Side-chain changes in a minibinder against a PAS domain-containing protein

The target was a PAS domain-containing protein from Bacteroidota.

Target sequence: MHKFPISKYKRYSELPLDELNTQKFAIYLIDFNWNYLFANAVACEVLNKTQDEVVGTSAFAGIEVDPEYSLFLKKVENGSVATINTISPATRKRVSVTGYPLEDCYYFAVSVLPDKEDLMNELRSQLKK

Starting binder sequence: MAMTFEEFEEKMMELIMRFMEELEEFQENPPGEPPGGPESIAELIEEFRKSVKELAKQFKEAQ

Predicted starting complex, target first:
Amino acid sequence: MHKFPISKYKRYSELPLDELNTQKFAIYLIDFNWNYLFANAVACEVLNKTQDEVVGTSAFAGIEVDPEYSLFLKKVENGSVATINTISPATRKRVSVTGYPLEDCYYFAVSVLPDKEDLMNELRSQLKK
Amino acid sequence: MAMTFEEFEEKMMELIMRFMEELEEFQENPPGEPPGGPESIAELIEEFRKSVKELAKQFKEAQ
């Protein structure tokens, strides 16, 4: 199975934005001031916003984060690749988040962690089709 | 030929249970890098969706 090779890229200008839009997980590119540079197709769907509505807005303005999430963000800010499983402060969904620091921005990959009811709803959705 | 609704429900629950076990295993022992990566979780979810589509197709065709 193919994984997007984020480790191949050093900076924002090198990122293949069209390829990021094909990924099956949410991807956010965030500048060092914590403003969105890019959100891929999955991310836009999760946020229920268009790319134009997301880019340039603050990722965390007015959002309270718990100490564990704050520590995770500090690790990424300080140059570490880190992963946390938590409740998203932006969407309030249970998520797995990996932060990957580049030379001029942060790359965040996010997947929702489904529970049993989410999976039942997926089955119900497939039966309707 | 027939798949009853009860048989379909049974297979559906088995599919969900297996997926939840796989998801827990990945969270505890994530393959690849970075560990516990959302990319691996997304792949598991996509495989689950494929299995769901196949099961639903089998049920609909058995009616």

All structures and changes in binding described here were predicted by computation, and none was measured.

Trial 1 made the change Met20Phe in the binder's first helix, where the methionine lay against target Asp115 and Leu119. The variant was expected to be a stronger binder and became the baseline. Phe20 kept both neighbours and added target Lys116, although binder Leu23 and Gln27 lost contact with target Pro114 and Leu113, respectively. A broad, rigid ring probably covered the leucine and the hydrocarbon part of the lysine better than a flexible methionine did.

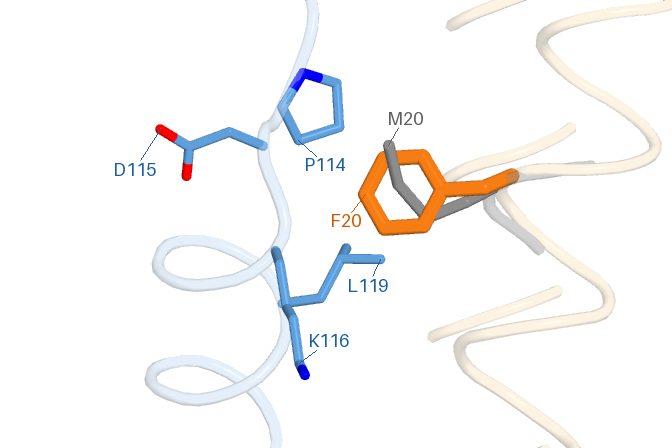
Met20Phe near target Pro114, Asp115, Lys116 and Leu119, with the old side chain in gray, the new one in orange and target residues in blue. Here and below, any dashes link polar atoms that lie close in one sampled model; the text follows the consensus of the predictions, so the two can differ.

Trial 2 tested Pro38Leu at the start of the binder's second helix. The proline rested on target strand residues Ser96 to Thr98 and Ala109 to Ser111, and its backbone formed a hydrogen bond with Ser111. Computed binding went down sharply, and the change was discarded. The binder could no longer be placed reliably. Proline is compact and suits the first turn of a helix, so leucine may have crowded the strands or loosened that turn.

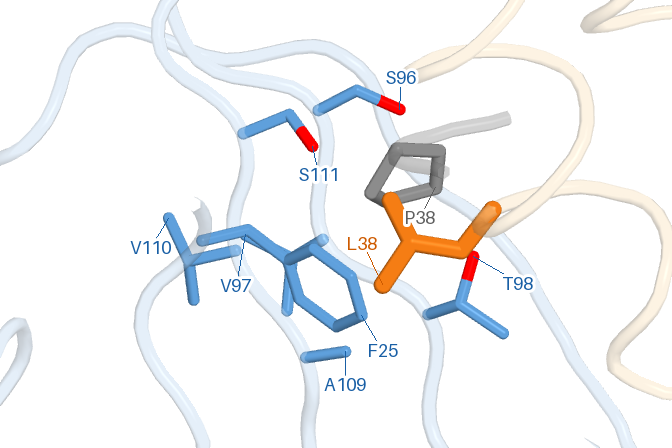
Pro38Leu with target Phe25, Ser96 to Thr98 and Ala109 to Ser111.

Trial 3 introduced Gly32Asp in the loop between the binder's helices, where the glycine had no regular partner on the target. This design underperformed in silico and was set aside. Asp32 only grazed target Val81, Ala82 and Thr83, while binder Ile16 lost target Leu119 and binder Ser40 lost its hydrogen bond to target Lys3. Glycine allows backbone angles that other residues resist, so the loop may have shifted the helices.

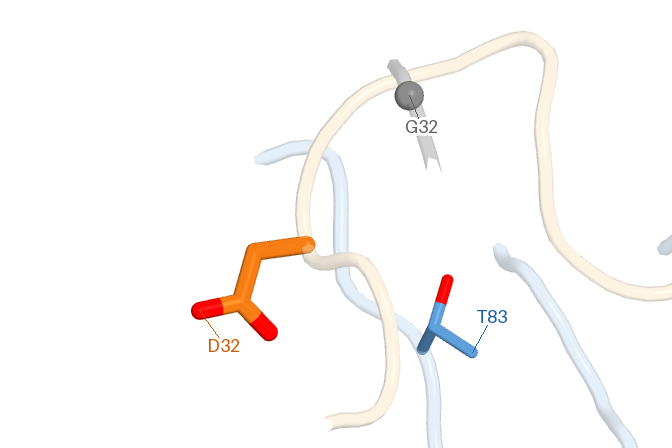
Gly32Asp near target Thr83, with the old binder laid onto the new pose.

Trial 4 was Lys60Gly, near the end of the second helix. The lysine had formed a hydrogen bond with the backbone of target Lys129. The variant was much less likely to bind, by the model, so Lys60 stayed. No dependable arrangement of the complex emerged. Glycine offers no side chain for that bond and also destabilizes helices, and either could have mattered.

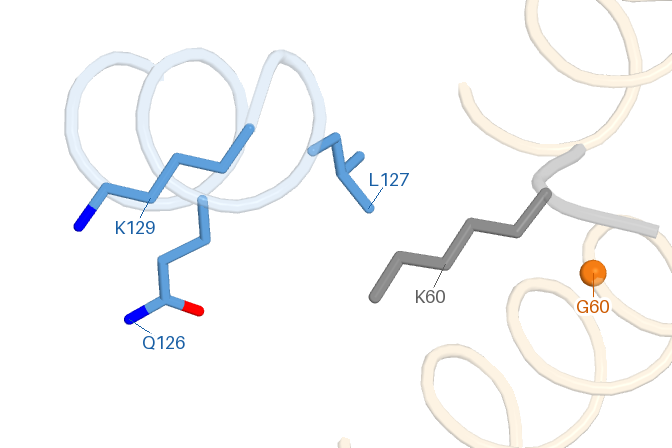
Lys60Gly with target Gln126, Leu127 and Lys129.

Trial 5 combined Phe20Ala + Glu39Asp + Glu43Trp. Binder Phe20 had touched target Asp115, Lys116 and Leu119, and Glu43 had touched target Met1. Glu39 had lain against target Lys3 and Phe25 and bonded to the backbone of Phe4. The set was predicted to be very harmful and was dropped. The binder's position became uncertain. Losing the ring from trial 1 and shortening a hydrogen-bonding side chain were both plausible causes, but the three changes could not be separated.

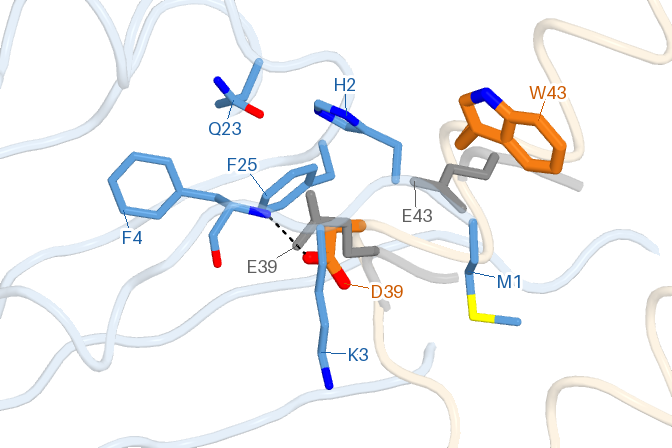
Glu39Asp and Glu43Trp with target Met1 to Phe4, Gln23 and Phe25.

In trial 6 the changes were Pro38Thr + Glu39Leu + Val52Tyr. Pro38 had sat on the target's strands, Glu39 had bonded to target Phe4, and Val52 had met target Leu123 and Gln126. A far weaker binder was expected, and the baseline stood. The model found no convincing placement. Replacing the proline had already been costly in trial 2, but leucine's inability to form a side-chain hydrogen bond and tyrosine's bulk could also have contributed.

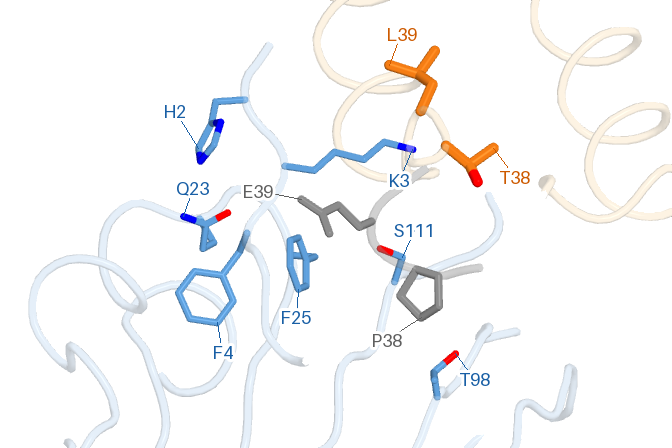
Pro38Thr and Glu39Leu with target His2 to Phe4, Gln23, Phe25, Thr98 and Ser111, the variant laid onto the earlier design's pose.

Trial 7 made the single change Ala56Pro within the second helix, where the alanine brushed target Leu127. Computed binding fell steeply, and alanine was retained. The complex had no trustworthy pose. Proline lacks the backbone NH needed inside a helix, so it probably bent or frayed the stretch carrying Lys60.

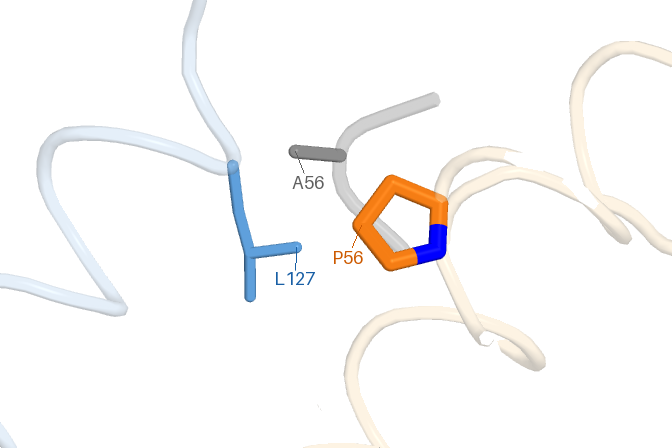
Ala56Pro beside target Leu127.

Trial 8 brought together Ile16Trp + Ile45Tyr + Lys60Asp. Ile16 had contacted target Leu119, Met120 and Leu123, Ile45 had contacted target Pro114, and Lys60 had bonded to the target's final residue. The combination underperformed badly in silico and was not kept. Its docking was too uncertain to read contacts from. Tryptophan may have been too large against the target's helix, and aspartate could not donate the lysine's hydrogen bond. The tyrosine's own effect remained unknown.

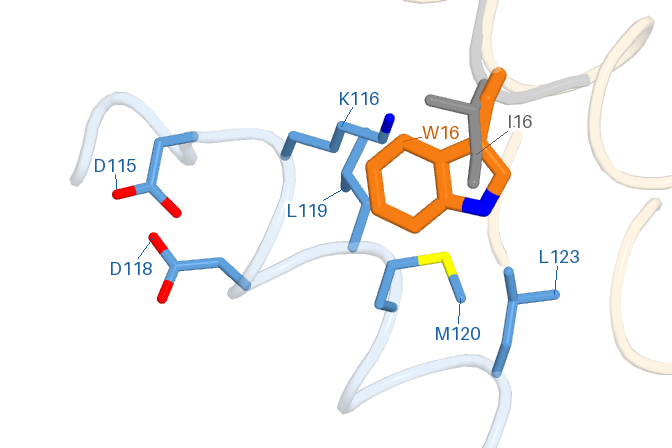
Ile16Trp with target Asp115, Lys116, Asp118 to Met120 and Leu123, the variant laid onto the earlier design's pose.

Trial 9 tested Phe8Leu + Glu33Gly + Glu39Gln. Phe8 had touched target Leu127, Glu33 had no lasting target contact, and Glu39 had met target Lys3, Phe4 and Phe25. The design was much more likely to bind, by the model, and all three changes entered the baseline. Gln39 kept those contacts and added a hydrogen bond to the backbone of target His2, perhaps because an amide can donate as well as accept. Gly33 stayed clear of the target.

Leu8 now met target Leu123. Binder Met12, Met13 and Val52 gained target Met120, Lys116 and Glu122, respectively, while Ile16 lost target Leu123 and Val52 lost target Gln126. This suggested that the helices had resettled, though no single change could be credited.

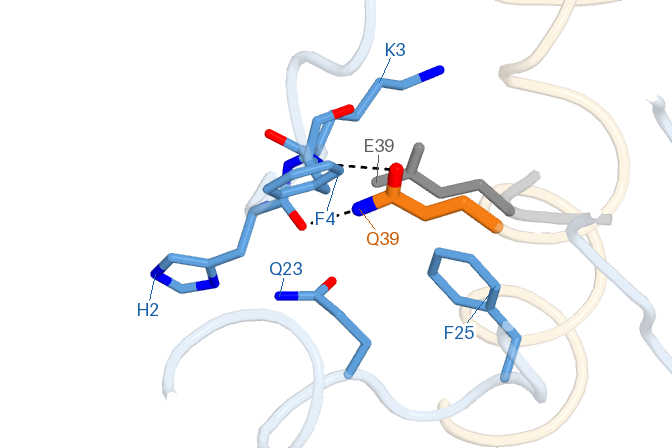
Glu39Gln with target His2 to Phe4, Gln23 and Phe25.

Trial 10 applied Gly32Asp + Ala42Val + Ile45Tyr. Gly32 had been free of the target, Ala42 had lain against target Lys24 and Phe25, and Ile45 against target Pro114. These changes were predicted to be strongly harmful and were rejected. Asp32 found no partner, Val42 kept the alanine's neighbours, and Tyr45 added target Leu119. Binder Pro38 traded target Thr98 for Phe25, and binder Glu43 lost target Met1. The aspartate had been unfavourable alone, and a branched valine may have displaced the helix slightly.

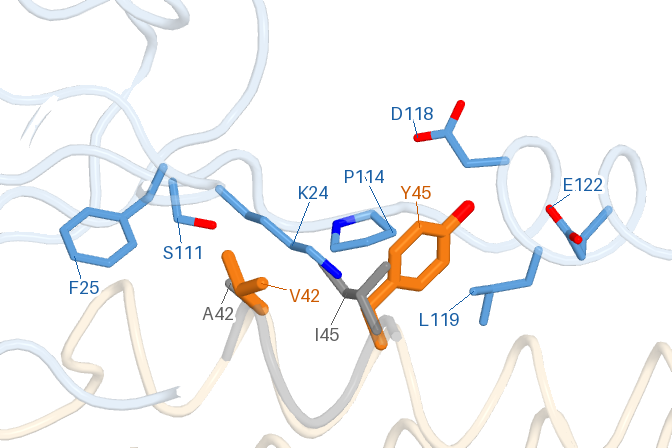
Ala42Val and Ile45Tyr with target Lys24, Phe25, Ser111, Pro114, Asp118, Leu119 and Glu122.

Trial 11 joined Pro35Glu + Gly36Phe + Ile45Tyr. In the loop, Pro35 had touched target Ile6 and Tyr100, while Gly36 had no consistent contact. Ile45 had touched target Pro114. Computed binding went up, and this design became the baseline. Glu35 kept the proline's partners, Phe36 reached target Lys3 and Pro5, and Tyr45 spanned target Pro114 and Leu119. Aromatic rings stack well against proline, which may explain the gain. The tyrosine was evidently acceptable here, so the losses in trials 8 and 10 more probably came from its companions.

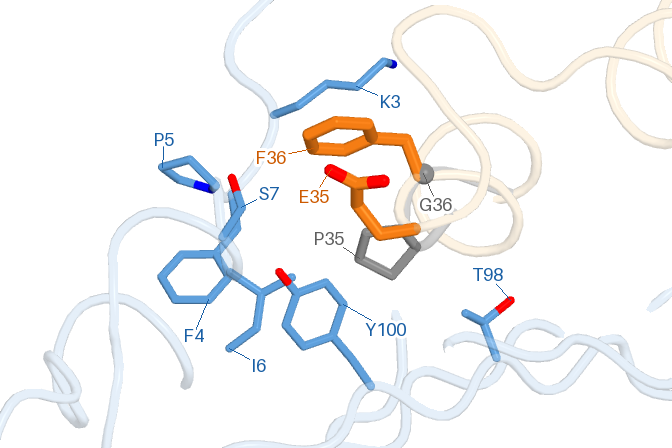
Pro35Glu and Gly36Phe with target Lys3 to Ser7, Thr98 and Tyr100.

Trial 12 consisted of Phe19Tyr + Leu23Tyr + Ile41Val. Phe19 had contacted target Pro114 and Leu119, Leu23 target Leu113, and Ile41 target Ser111 and Leu113. The variant was expected to be a much weaker binder and was abandoned. All three new residues kept the same partners, so the contacts did not explain the result. Buried hydroxyl groups or a gap left by the smaller valine were possibilities.

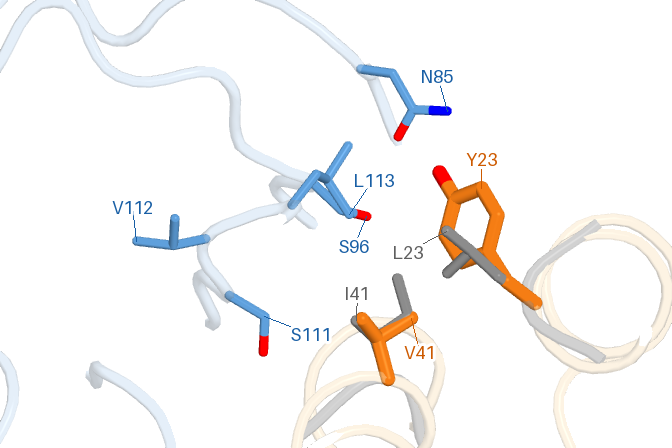
Ile41Val and Leu23Tyr with target Asn85, Ser96 and Ser111 to Leu113.

Trial 13 tried Glu35Lys + Glu43Gln + Tyr45Asn. Glu35 had rested on target Ile6 and Tyr100, Glu43 had formed a salt bridge with target Lys3, and Tyr45 had covered target Pro114 and Leu119. The design underperformed by a wide margin in silico, leaving the baseline in place. Lys35, Gln43 and Asn45 only skimmed target Ser7, Lys3 and Pro114, respectively. Binder Gln27 gained target Asn85, but Phe36 lost target Pro5, and Pro38 lost target Val110 and its bond to Ser111. Giving up both a charge pair and hydrophobic cover probably loosened the fit.

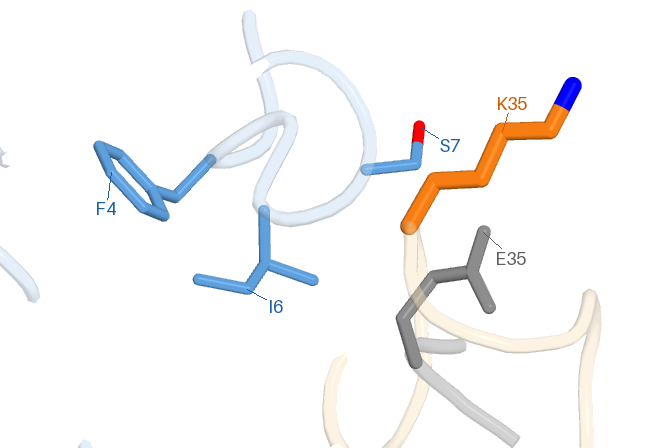
Glu35Lys with target Phe4, Ile6 and Ser7, the old binder laid onto the new pose.

Trial 14 made the change Lys57Gln at a second-helix position with no persistent target contact. It was predicted to be harmless, but offered no clear gain and was not carried forward. Gln57 also stayed away from the target. One polar, helix-friendly residue presumably served as well as another there.

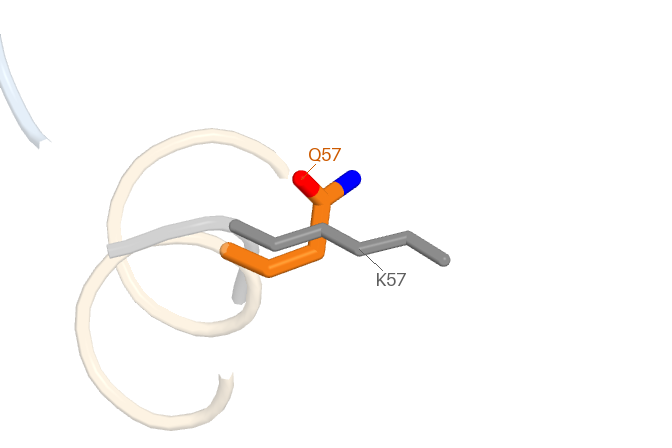
Lys57Gln, with no target residue close enough to be drawn.

Trial 15 combined Leu23Ile + Pro31Ala + Phe48Gln. Leu23 had contacted target Leu113, Pro31 had grazed target Lys3, and Phe48 had contacted target Leu119. By the model, the variant was less likely to bind, and it was not adopted. Ile23 hardly reached its partner, Ala31 had none, and Gln48 still met Leu119. Binder Met12 and Ile16 gained target Leu119 and Lys116, respectively, while Ala42 lost target Phe25. Poorer hydrophobic packing around the two target leucines was a likely cause.

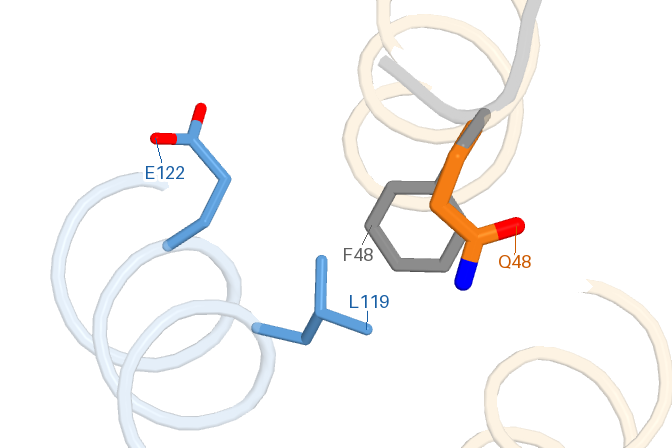
Phe48Gln with target Leu119 and Glu122.

Trial 16 tested Phe19Met + Phe36Ser + Phe48Gln. Phe19 had touched target Pro114 and Leu119, Phe36 target Lys3 and Pro5, and Phe48 target Leu119. Computed binding went down a long way, and all three rings were retained. Met19 kept its partners, but Ser36 lost Pro5 and Gln48 scarcely met Leu119. The first helix gained contacts with target Pro114 and Lys116, while binder Phe20, Ala42 and Arg49 lost target Leu119, Phe25 and Glu122, respectively. The smaller side chains probably left too little nonpolar surface buried.

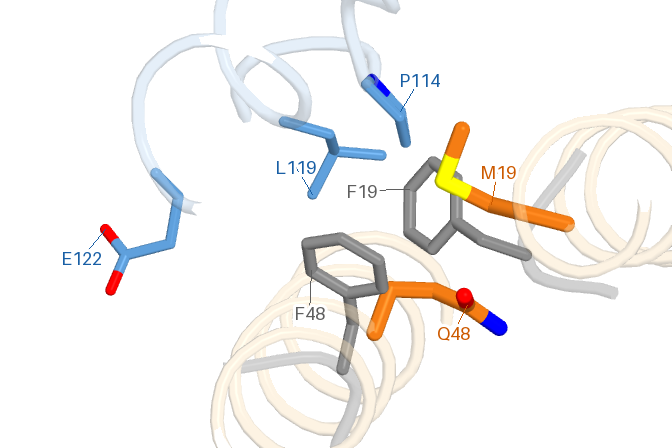
Phe19Met and Phe48Gln with target Pro114, Leu119 and Glu122.

Trial 17 introduced Ile16Val + Phe19Gly + Gln39His. Ile16 had lain on target Leu119 and Met120, and Phe19 on target Pro114 and Leu119. Gln39 had touched target Lys3, Phe4 and Phe25, bonding to the Phe4 backbone. The set was predicted to be very harmful and was discarded. His39 preserved those contacts and added a hydrogen bond to target Gln23, but Val16 met only target Lys116 and Gly19 met nothing. Binder Met12 picked up target Leu119 as Phe20 lost it, and Ser40 lost its bond to target Lys3. An extra hydrogen bond apparently could not offset the missing hydrophobic bulk.

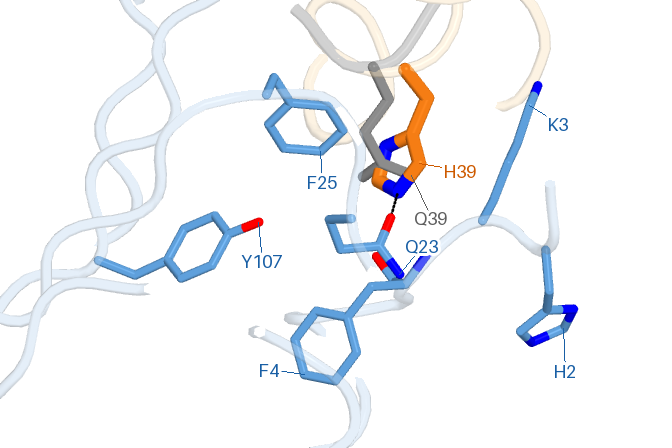
Gln39His with target His2 to Phe4, Gln23, Phe25 and Tyr107.

The best design was the one from trial 11, carrying Phe8Leu + Met20Phe + Glu33Gly + Pro35Glu + Gly36Phe + Glu39Gln + Ile45Tyr. It was expected to be a far stronger binder than the starting design, and its interface was predicted with confidence.

Final binder sequence: MAMTFEELEEKMMELIMRFFEELEEFQENPPGGPEFGPQSIAELYEEFRKSVKELAKQFKEAQ

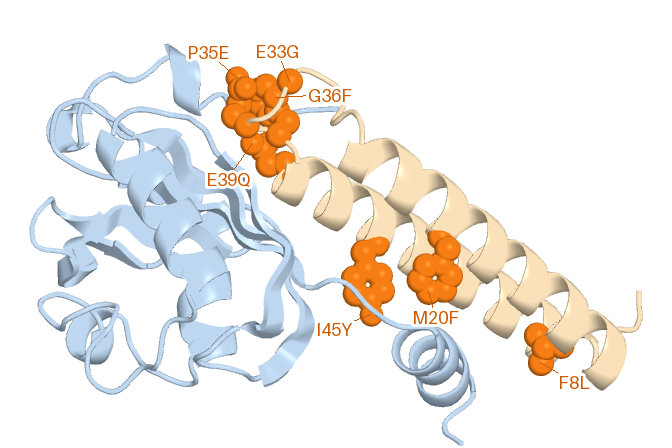
The whole final complex, with the target in pale blue, the binder in pale orange and side chains that differ from the start as orange spheres.

The predictions favoured hydrophobic cover for the target stretch from Leu113 to Leu127, especially Pro114 and Leu119. Aromatic rings at binder positions 19, 20, 45 and 48 supplied it, supported by aliphatic side chains at 8, 12, 16, 23 and 41. Binder Arg49 paired with target Glu122, and binder Lys60 bonded to the backbone at the target's C-terminal end.

On the target's strands, the predictions favoured a compact proline at binder position 38, with a small alanine at 42 beside target Phe25. The target's N-terminal segment was best served by a ring at 36, a hydrogen-bonding glutamine at 39, and Ser40 and Glu43 engaging target Lys3. Many of these preferences came from grouped changes and were therefore tentative. The clearest things to avoid, by the model, were leucine at 38, aspartate at 32, proline at 56 and glycine at 60, followed by combinations that stripped hydrophobic side chains from around target Leu119.